Biochemist: The target is a bacterial nuclear transport factor 2 family protein.

Target sequence: MKYLFLVSVMTFWFTANSQNPDKAEEKTAVENALRDYIEGWYKGDTLRMDRSLHDDLVKRIPIQDSTDLGIKMIMVPKSRMVELTGKGGGESPDAEYQIFVDDIKKDIATARVLSLEYLDYLHLVKTNEGWQIVNILFRSR

Starting minibinder: PDPLEEFVEENYPDANIRFMLFAIIDYLREHSDDPGLDDRLESRARSPPEAGEPEAAIDALIRLIN

The two are predicted to dock like this:
């Protein structure tokens, strides 16, 4: 009985580890891109912000127009995100956030970054330069 | 150098507020042909916030979107 339990545990351990390493590595890589994004902002680190973002990144910010009948969409491109990180970031270098990688399929992913001040819904793509953010739907909390 | 952006940097220490102000200013500059727009933006952003209400500047600029 003791040897059968040990064999089952060892078999499960080896099977689980050998079947999951690529998925765990991809999840970690996506998480690292998201950390570059949110920590880049909070620390004012323009290099981290720049490498986290695909060149075609658009951050979309819905706002209510003055009539309360529609939504206008502010669109912020990568170059402006990097510039604003250098101008305005860094005041909350220790701010807390949560990252959720909701799904990864081959070379695309969907994720969330949640902080006290921000809600980000994100899409990422895997490129030759790594995982990069291509779409953000943002709301200030 | 952009005097409006320098004003925002000097007068709004909260990075979240500065981000929203810059994003809205960018939007308004892109969607308006008003040659007096920058003066109107500066006037709205300079409206004195009562009791430290920096979101009032955001709301004032949002009203210009229409």

Structural biologist: However plausible they seem, all the structures and binding effects here are computed predictions, not measurements.

Biochemist: How does a candidate with F22L+A23V fare?

Structural biologist: On the binder's second helix, F22 rests against target L84, while A23 hardly reaches target I61, I74 and V76. The candidate ranks higher and becomes the baseline for further replacements. L22 keeps the L84 contact, and V23 settles against I74 and V76. Valine probably fills that hydrophobic patch better, though either replacement could be responsible.

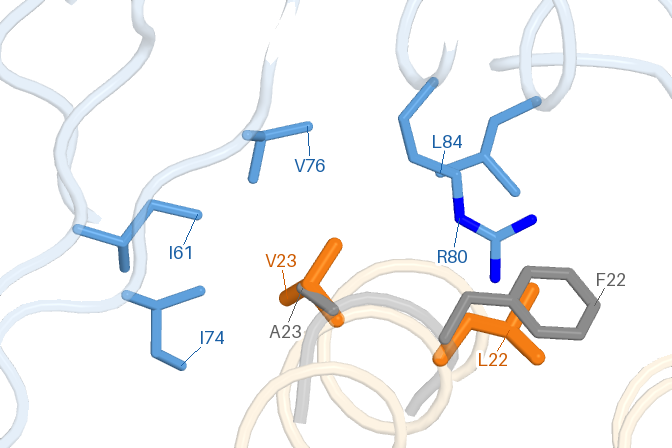
F22L+A23V near target I61, I74, V76 and L84, with old side chains gray, new ones orange and target residues blue. Each close-up shows one of several predicted models, with close polar atoms joined by dashes; the text follows the consensus of the predictions, so the two can differ.

Biochemist: What about V23I+D26Q?

Structural biologist: V23 touches target I74 and V76, and D26, a turn along, forms a salt bridge with target R80. This pair ranks lower, so the baseline stands. I23 adds target I61, and Q26 hydrogen bonds to R80. Losing the charge pairing may cost more than the extra hydrophobic contact returns.

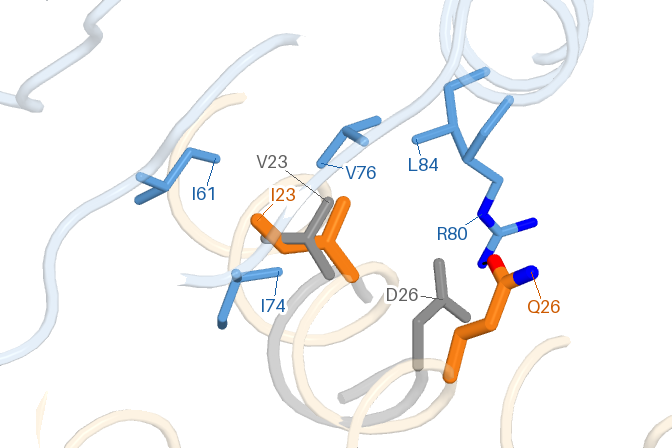
V23I+D26Q beside target I61, I74, V76 and R80.

Biochemist: And F19M+V23A?

Structural biologist: F19, also on helix 2, sits among target W41, I61, M81, L84 and F138, while V23 covers target I74 and V76. The result ranks far lower. M19 exchanges I61 for target K59, and A23 only grazes its patch. A flexible methionine may fill the pocket less well than a ring, with the smaller alanine compounding the loss.

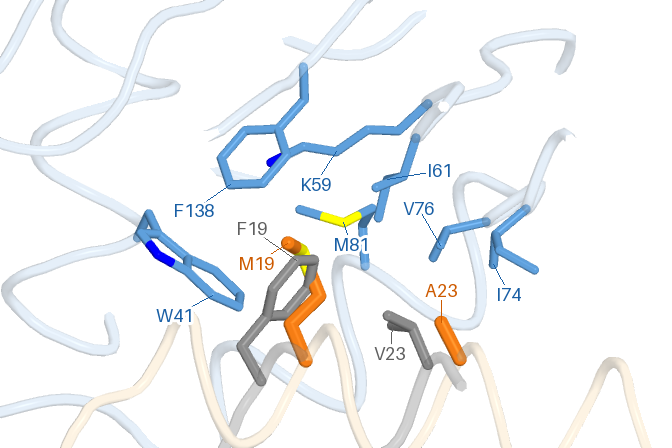
F19M+V23A among target W41, K59, I61, I74, V76, M81 and F138.

Biochemist: What does P1S+E10R do?

Structural biologist: Neither P1, at the binder's N terminus, nor E10, on helix 1, has a lasting contact with the target. The candidate ranks higher, and both replacements join the baseline. The new residues make no steady contact either, so the interface doesn't explain the gain.

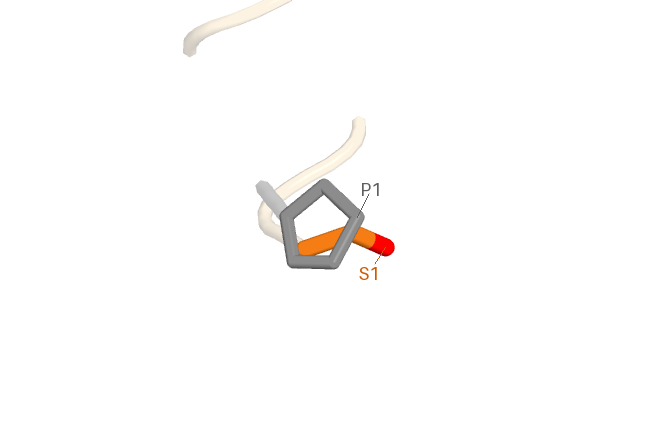
P1S, with no target residue close enough to draw.

Biochemist: How about E5D+Y27E?

Structural biologist: E5 on helix 1 forms salt bridges with target R80 and K87, close to the like-charged E83. Y27 on helix 2 lies against target M73 and I74. This one ranks far lower. D5 keeps the bridges, while E27 retains only I74. The likelier problem is a carboxylate replacing an aromatic ring on a hydrophobic surface.

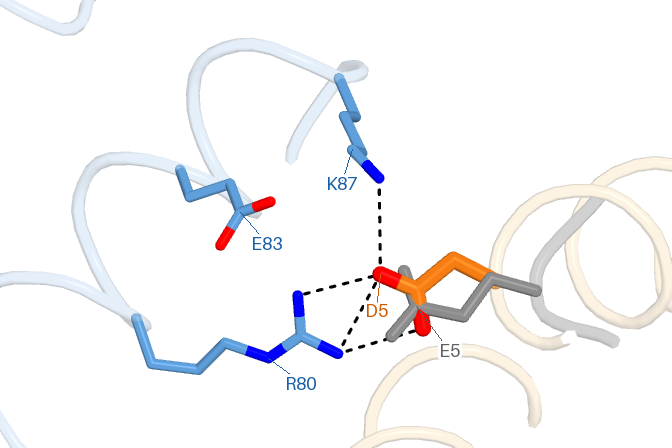
E5D with target R80, E83 and K87.

Biochemist: What happens with A15Q+I65Y?

Structural biologist: A15, early in helix 2, touches target G90, and I65, in the binder's tail, touches target K72. Together the replacements rank lower. Q15 reaches target G88 and W41, hydrogen bonding to the latter's backbone, and Y65 stays on K72. However, binder N16, M20 and I24 lose contacts, suggesting that the added bulk shifts the helix.

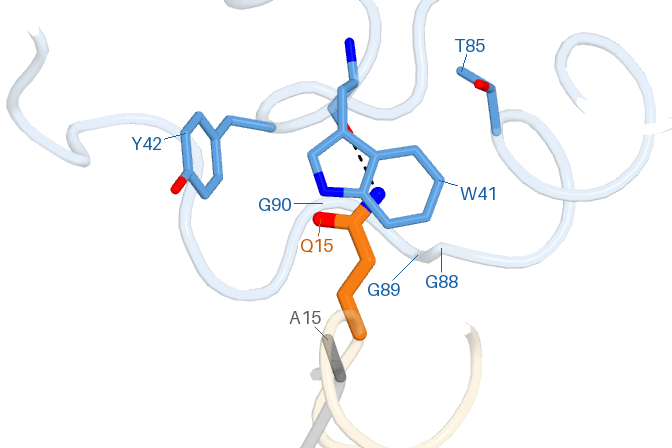
A15Q near target W41, G88, G89 and G90.

Biochemist: And I24L+N66P?

Structural biologist: I24 on helix 2 leans on target I74, and the terminal N66 just brushes target D65. The ranking is essentially unchanged, so neither is kept. L24 still meets I74, and P66 skims target K72. Either aliphatic side chain seems adequate at position 24.

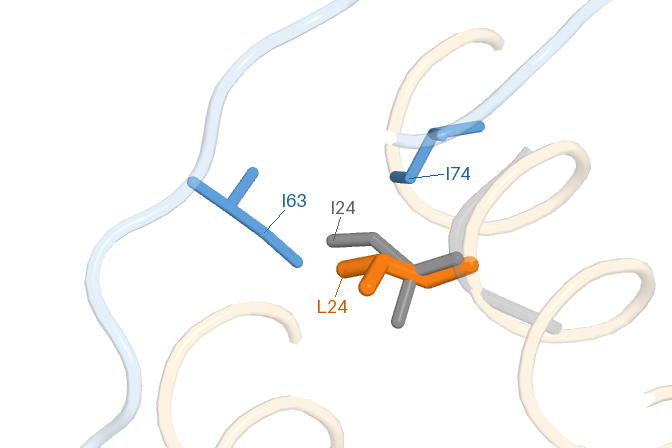
I24L beside target I63 and I74.

Biochemist: Where does N16G+L61F land?

Structural biologist: N16 on helix 2 contacts target Y118 and hydrogen bonds to target S140, whereas L61 on helix 4 has no regular target partner. It lands about level with the baseline, which stays. G16 gives up the hydrogen bond and most of the Y118 contact, and F61 gains no partner. The asparagine's interactions appear dispensable.

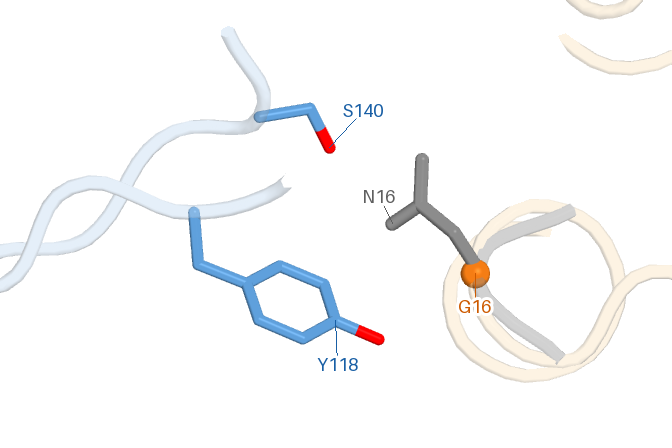
N16G with target Y118 and S140.

Biochemist: What about E9Y+M20L?

Structural biologist: E9 on helix 1 makes a salt bridge with target K87, and M20 on helix 2 meets target I61 and S140. There is little difference in rank, and neither carries forward. Y9 lies against K87, while L20 only skirts target F138 and S140. Either the old contacts matter little or the new ones offset their loss.

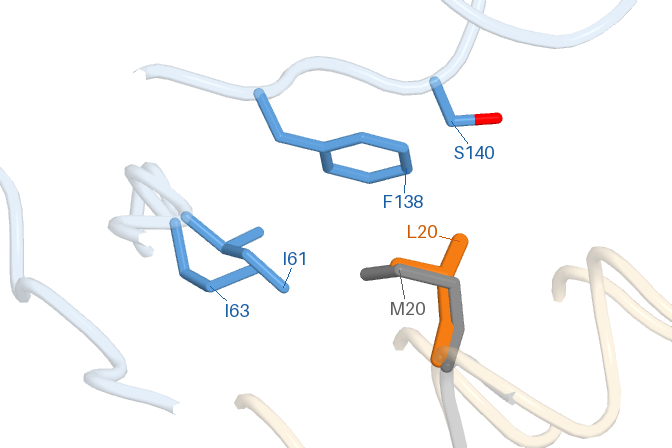
M20L near target I61, I63, F138 and S140.

Biochemist: How does F19A+I62V compare?

Structural biologist: F19 occupies its hydrophobic pocket, and I62 on helix 4 touches target I63. The candidate ranks lower. V62 preserves its contact, but A19 reaches only target W41, leaving I61, M81, L84 and F138. The vacated pocket is the probable cause.

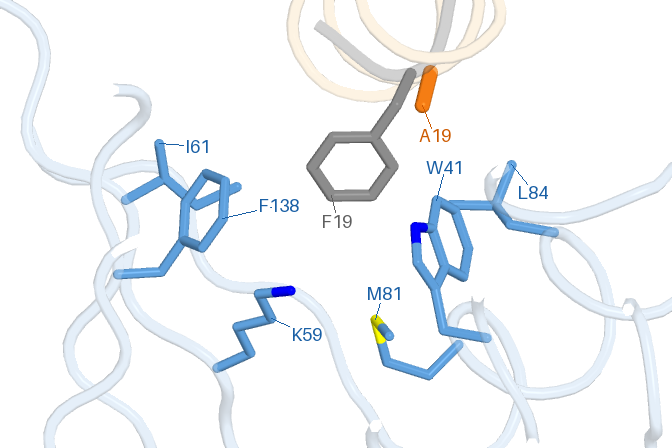
F19A among target W41, I61, M81, L84 and F138.

Biochemist: And E9D+P49A?

Structural biologist: E9 pairs with target K87, while P49 on helix 3 makes no consistent target contact. This candidate ranks higher and takes over as the baseline. D9 keeps the salt bridge and also nestles against K87, as binder E5 now does. Binder A15 gains contact with target G89, and N16 hydrogen bonds to target W41 instead of S140. The shorter acid may allow a closer fit, although A49, still without a partner, could help indirectly.

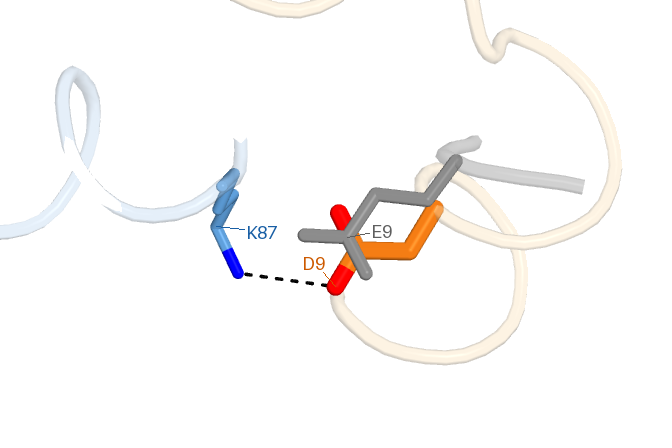
E9D beside target K87.

Biochemist: What comes of D26I+R63D?

Structural biologist: D26 bridges to target R80, and binder R63 scarcely meets target S66. The pair ranks far lower. I26 touches R80 but cannot balance its charge, D63 has no stable contact, and binder D9 loses its bridge to target K87. Weaker charge pairing along that target helix plausibly contributes.

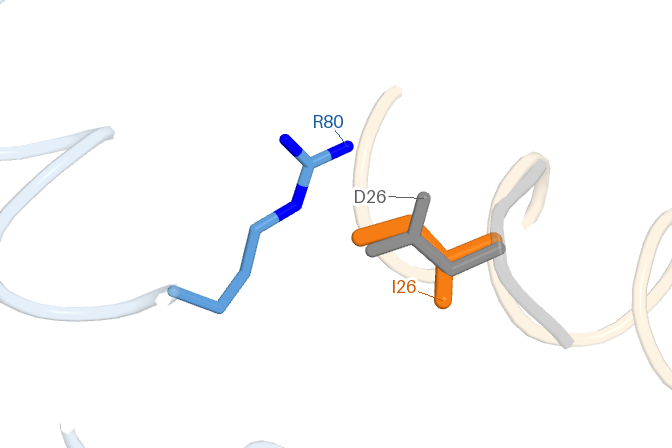
D26I beside target R80.

Biochemist: How about E5Q+N16Y?

Structural biologist: E5 pairs with target R80 and K87, and N16 hydrogen bonds to target W41 and Y118. This ranks lower than the baseline. Q5 still touches K87, but its salt bridges vanish, as does that of binder D9. Y16 trades the hydrogen bonds for packing against target Y118 and F138. Since position 16 tolerates glycine, the missing charge looks more important.

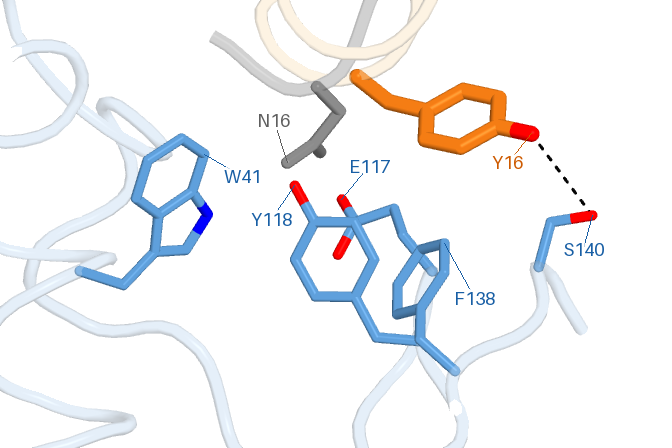
N16Y near target W41, Y118 and F138.

Biochemist: What does P13T+A15T give?

Structural biologist: P13, in the loop before helix 2, lightly touches target G89, while A15 sits against that glycine with a backbone-to-backbone hydrogen bond. It gives a lower rank. T15 turns to target W41 and hydrogen bonds to target E91, which T13 just reaches. As with glutamine, a larger residue at 15 may hinder close approach to the glycine-rich loop.

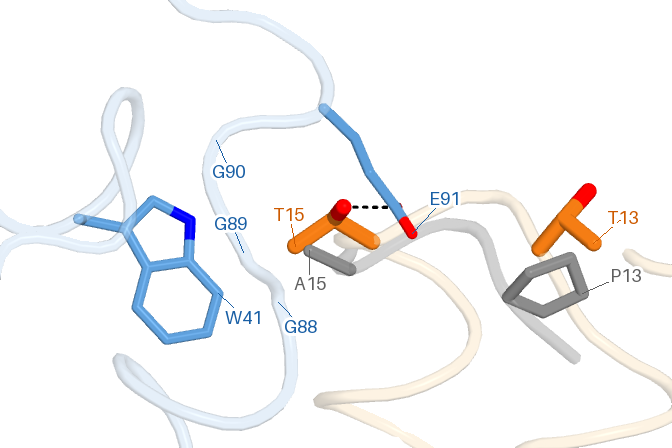
P13T+A15T by target W41, G88, G89, G90 and E91.

Biochemist: And F19Y+I65L?

Structural biologist: In this baseline F19 is surrounded by target W41, K59, I61, M81 and L84, and I65 rests on target K72. The candidate ranks lower. Y19 stays in the pocket and hydrogen bonds to K59, and L65 adds target I63. Burying a hydroxyl in mostly nonpolar surroundings may cost more than that bond repays.

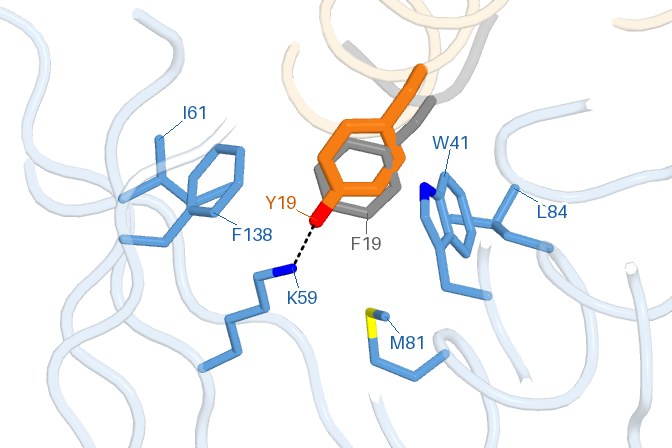
F19Y among target W41, K59, I61, M81, L84 and F138.

Biochemist: How does F19V+Y27M fare?

Structural biologist: F19 fills the same pocket, and Y27 spans target K72, M73 and I74. Replacing both ranks far lower. V19 touches only target W41, and M27 only I74. The drop exceeds that of the F19A candidate, which hints that Y27 matters in its own right, though the baselines and accompanying replacements differ.

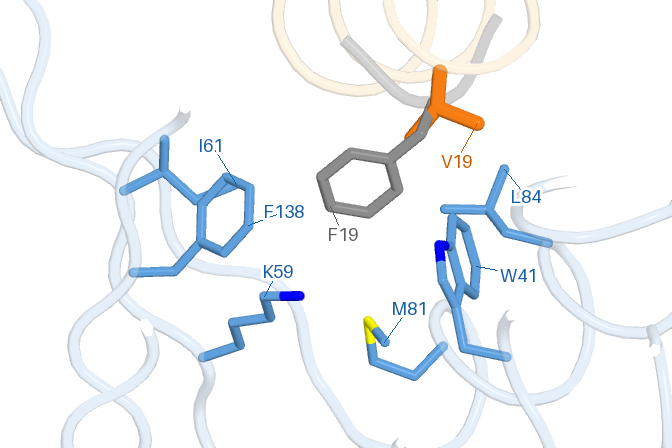
F19V with target W41, K59, I61, M81, L84 and F138.

Biochemist: What about E5Y+L22Q?

Structural biologist: E5 bridges target R80 and K87, and L22 lies across target L84 and K87. This combination ranks far lower. Y5 offers just a hydrogen bond to R80, and Q22 keeps only L84. Lost salt bridges and a polar amide against a leucine could both be costly.

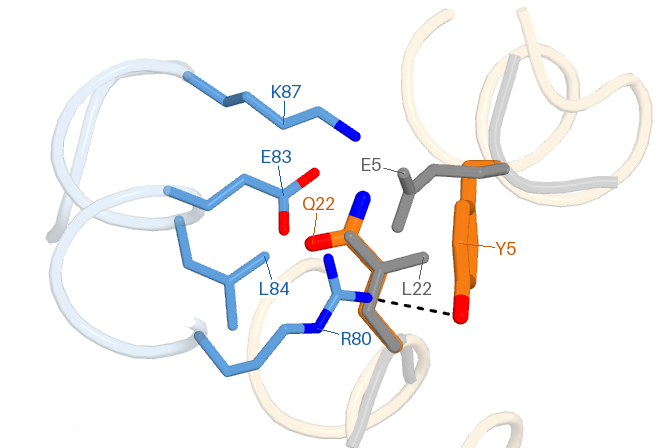
E5Y+L22Q alongside target R80, E83, L84 and K87.

Biochemist: Where does S43E+I65L come out?

Structural biologist: S43 on helix 3 has no persistent target contact, and I65 touches target K72. It roughly ties with the baseline and isn't adopted. E43 finds no partner, and L65 moves to target I63. Leucine seems acceptable at 65, which points to F19Y as the liability in their earlier pairing.

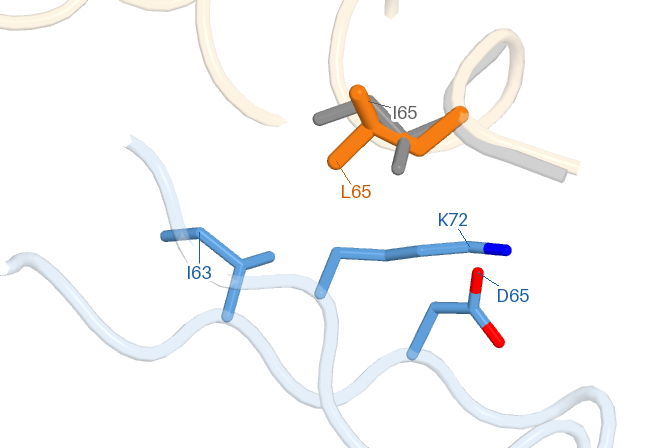
I65L near target I63, D65 and K72.

Biochemist: And D9E+R18P?

Structural biologist: D9 pairs with target K87. R18 on helix 2 lies against that lysine and hydrogen bonds to the backbone of target G88. The candidate ranks far lower. Its placement on the target is too uncertain to assign contacts. Proline lacks a backbone NH and probably distorts the helix next to binder F19, whereas earlier baselines accommodate glutamate at 9.

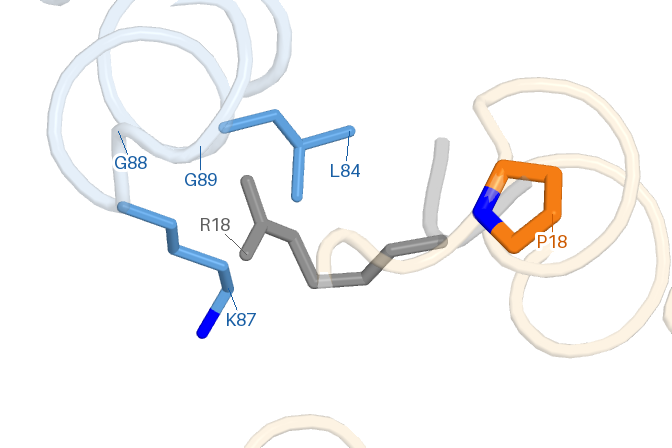
R18P, laid onto the earlier design's pose, with target L84, K87, G88 and G89.

Biochemist: Which design is best overall?

Structural biologist: The one carrying P1S+E9D+E10R+F22L+A23V. It ranks far higher than the start, and its interface is predicted with confidence.

Final sequence: SDPLEEFVDRNYPDANIRFMLLVIIDYLREHSDDPGLDDRLESRARSPAEAGEPEAAIDALIRLIN

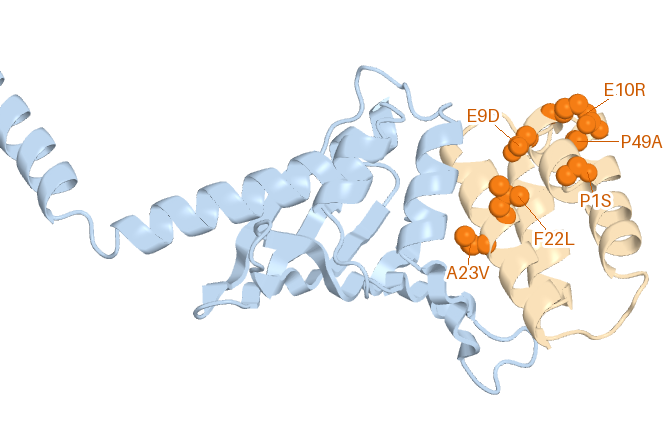
The whole final complex, with the target pale blue, the binder pale orange and side chains that differ from the start as orange spheres.

Biochemist: So what does this target want from a binder?

Structural biologist: The replacements come in pairs, so preferences at single positions are inferences. The predictions favor an intact helix 2 with a hydrophobic face. That means phenylalanine at 19 in the pocket around target W41, I61, M81 and L84, leucine at 22 against L84, valine at 23 against target I74 and V76, and tyrosine at 27 along target K72 to I74.

Beside that face, they favor acids at binder positions 5, 9 and 26 to meet target R80 and K87, and a small alanine at 15 against the target's glycine-rich loop. Binder positions 9, 16, 20, 24 and 65 show some latitude. They disfavor shrinking or hydroxylating the side chain at 19, removing the ring at 27, neutralizing 5 or 26, making 22 polar, enlarging 15 and putting proline at 18.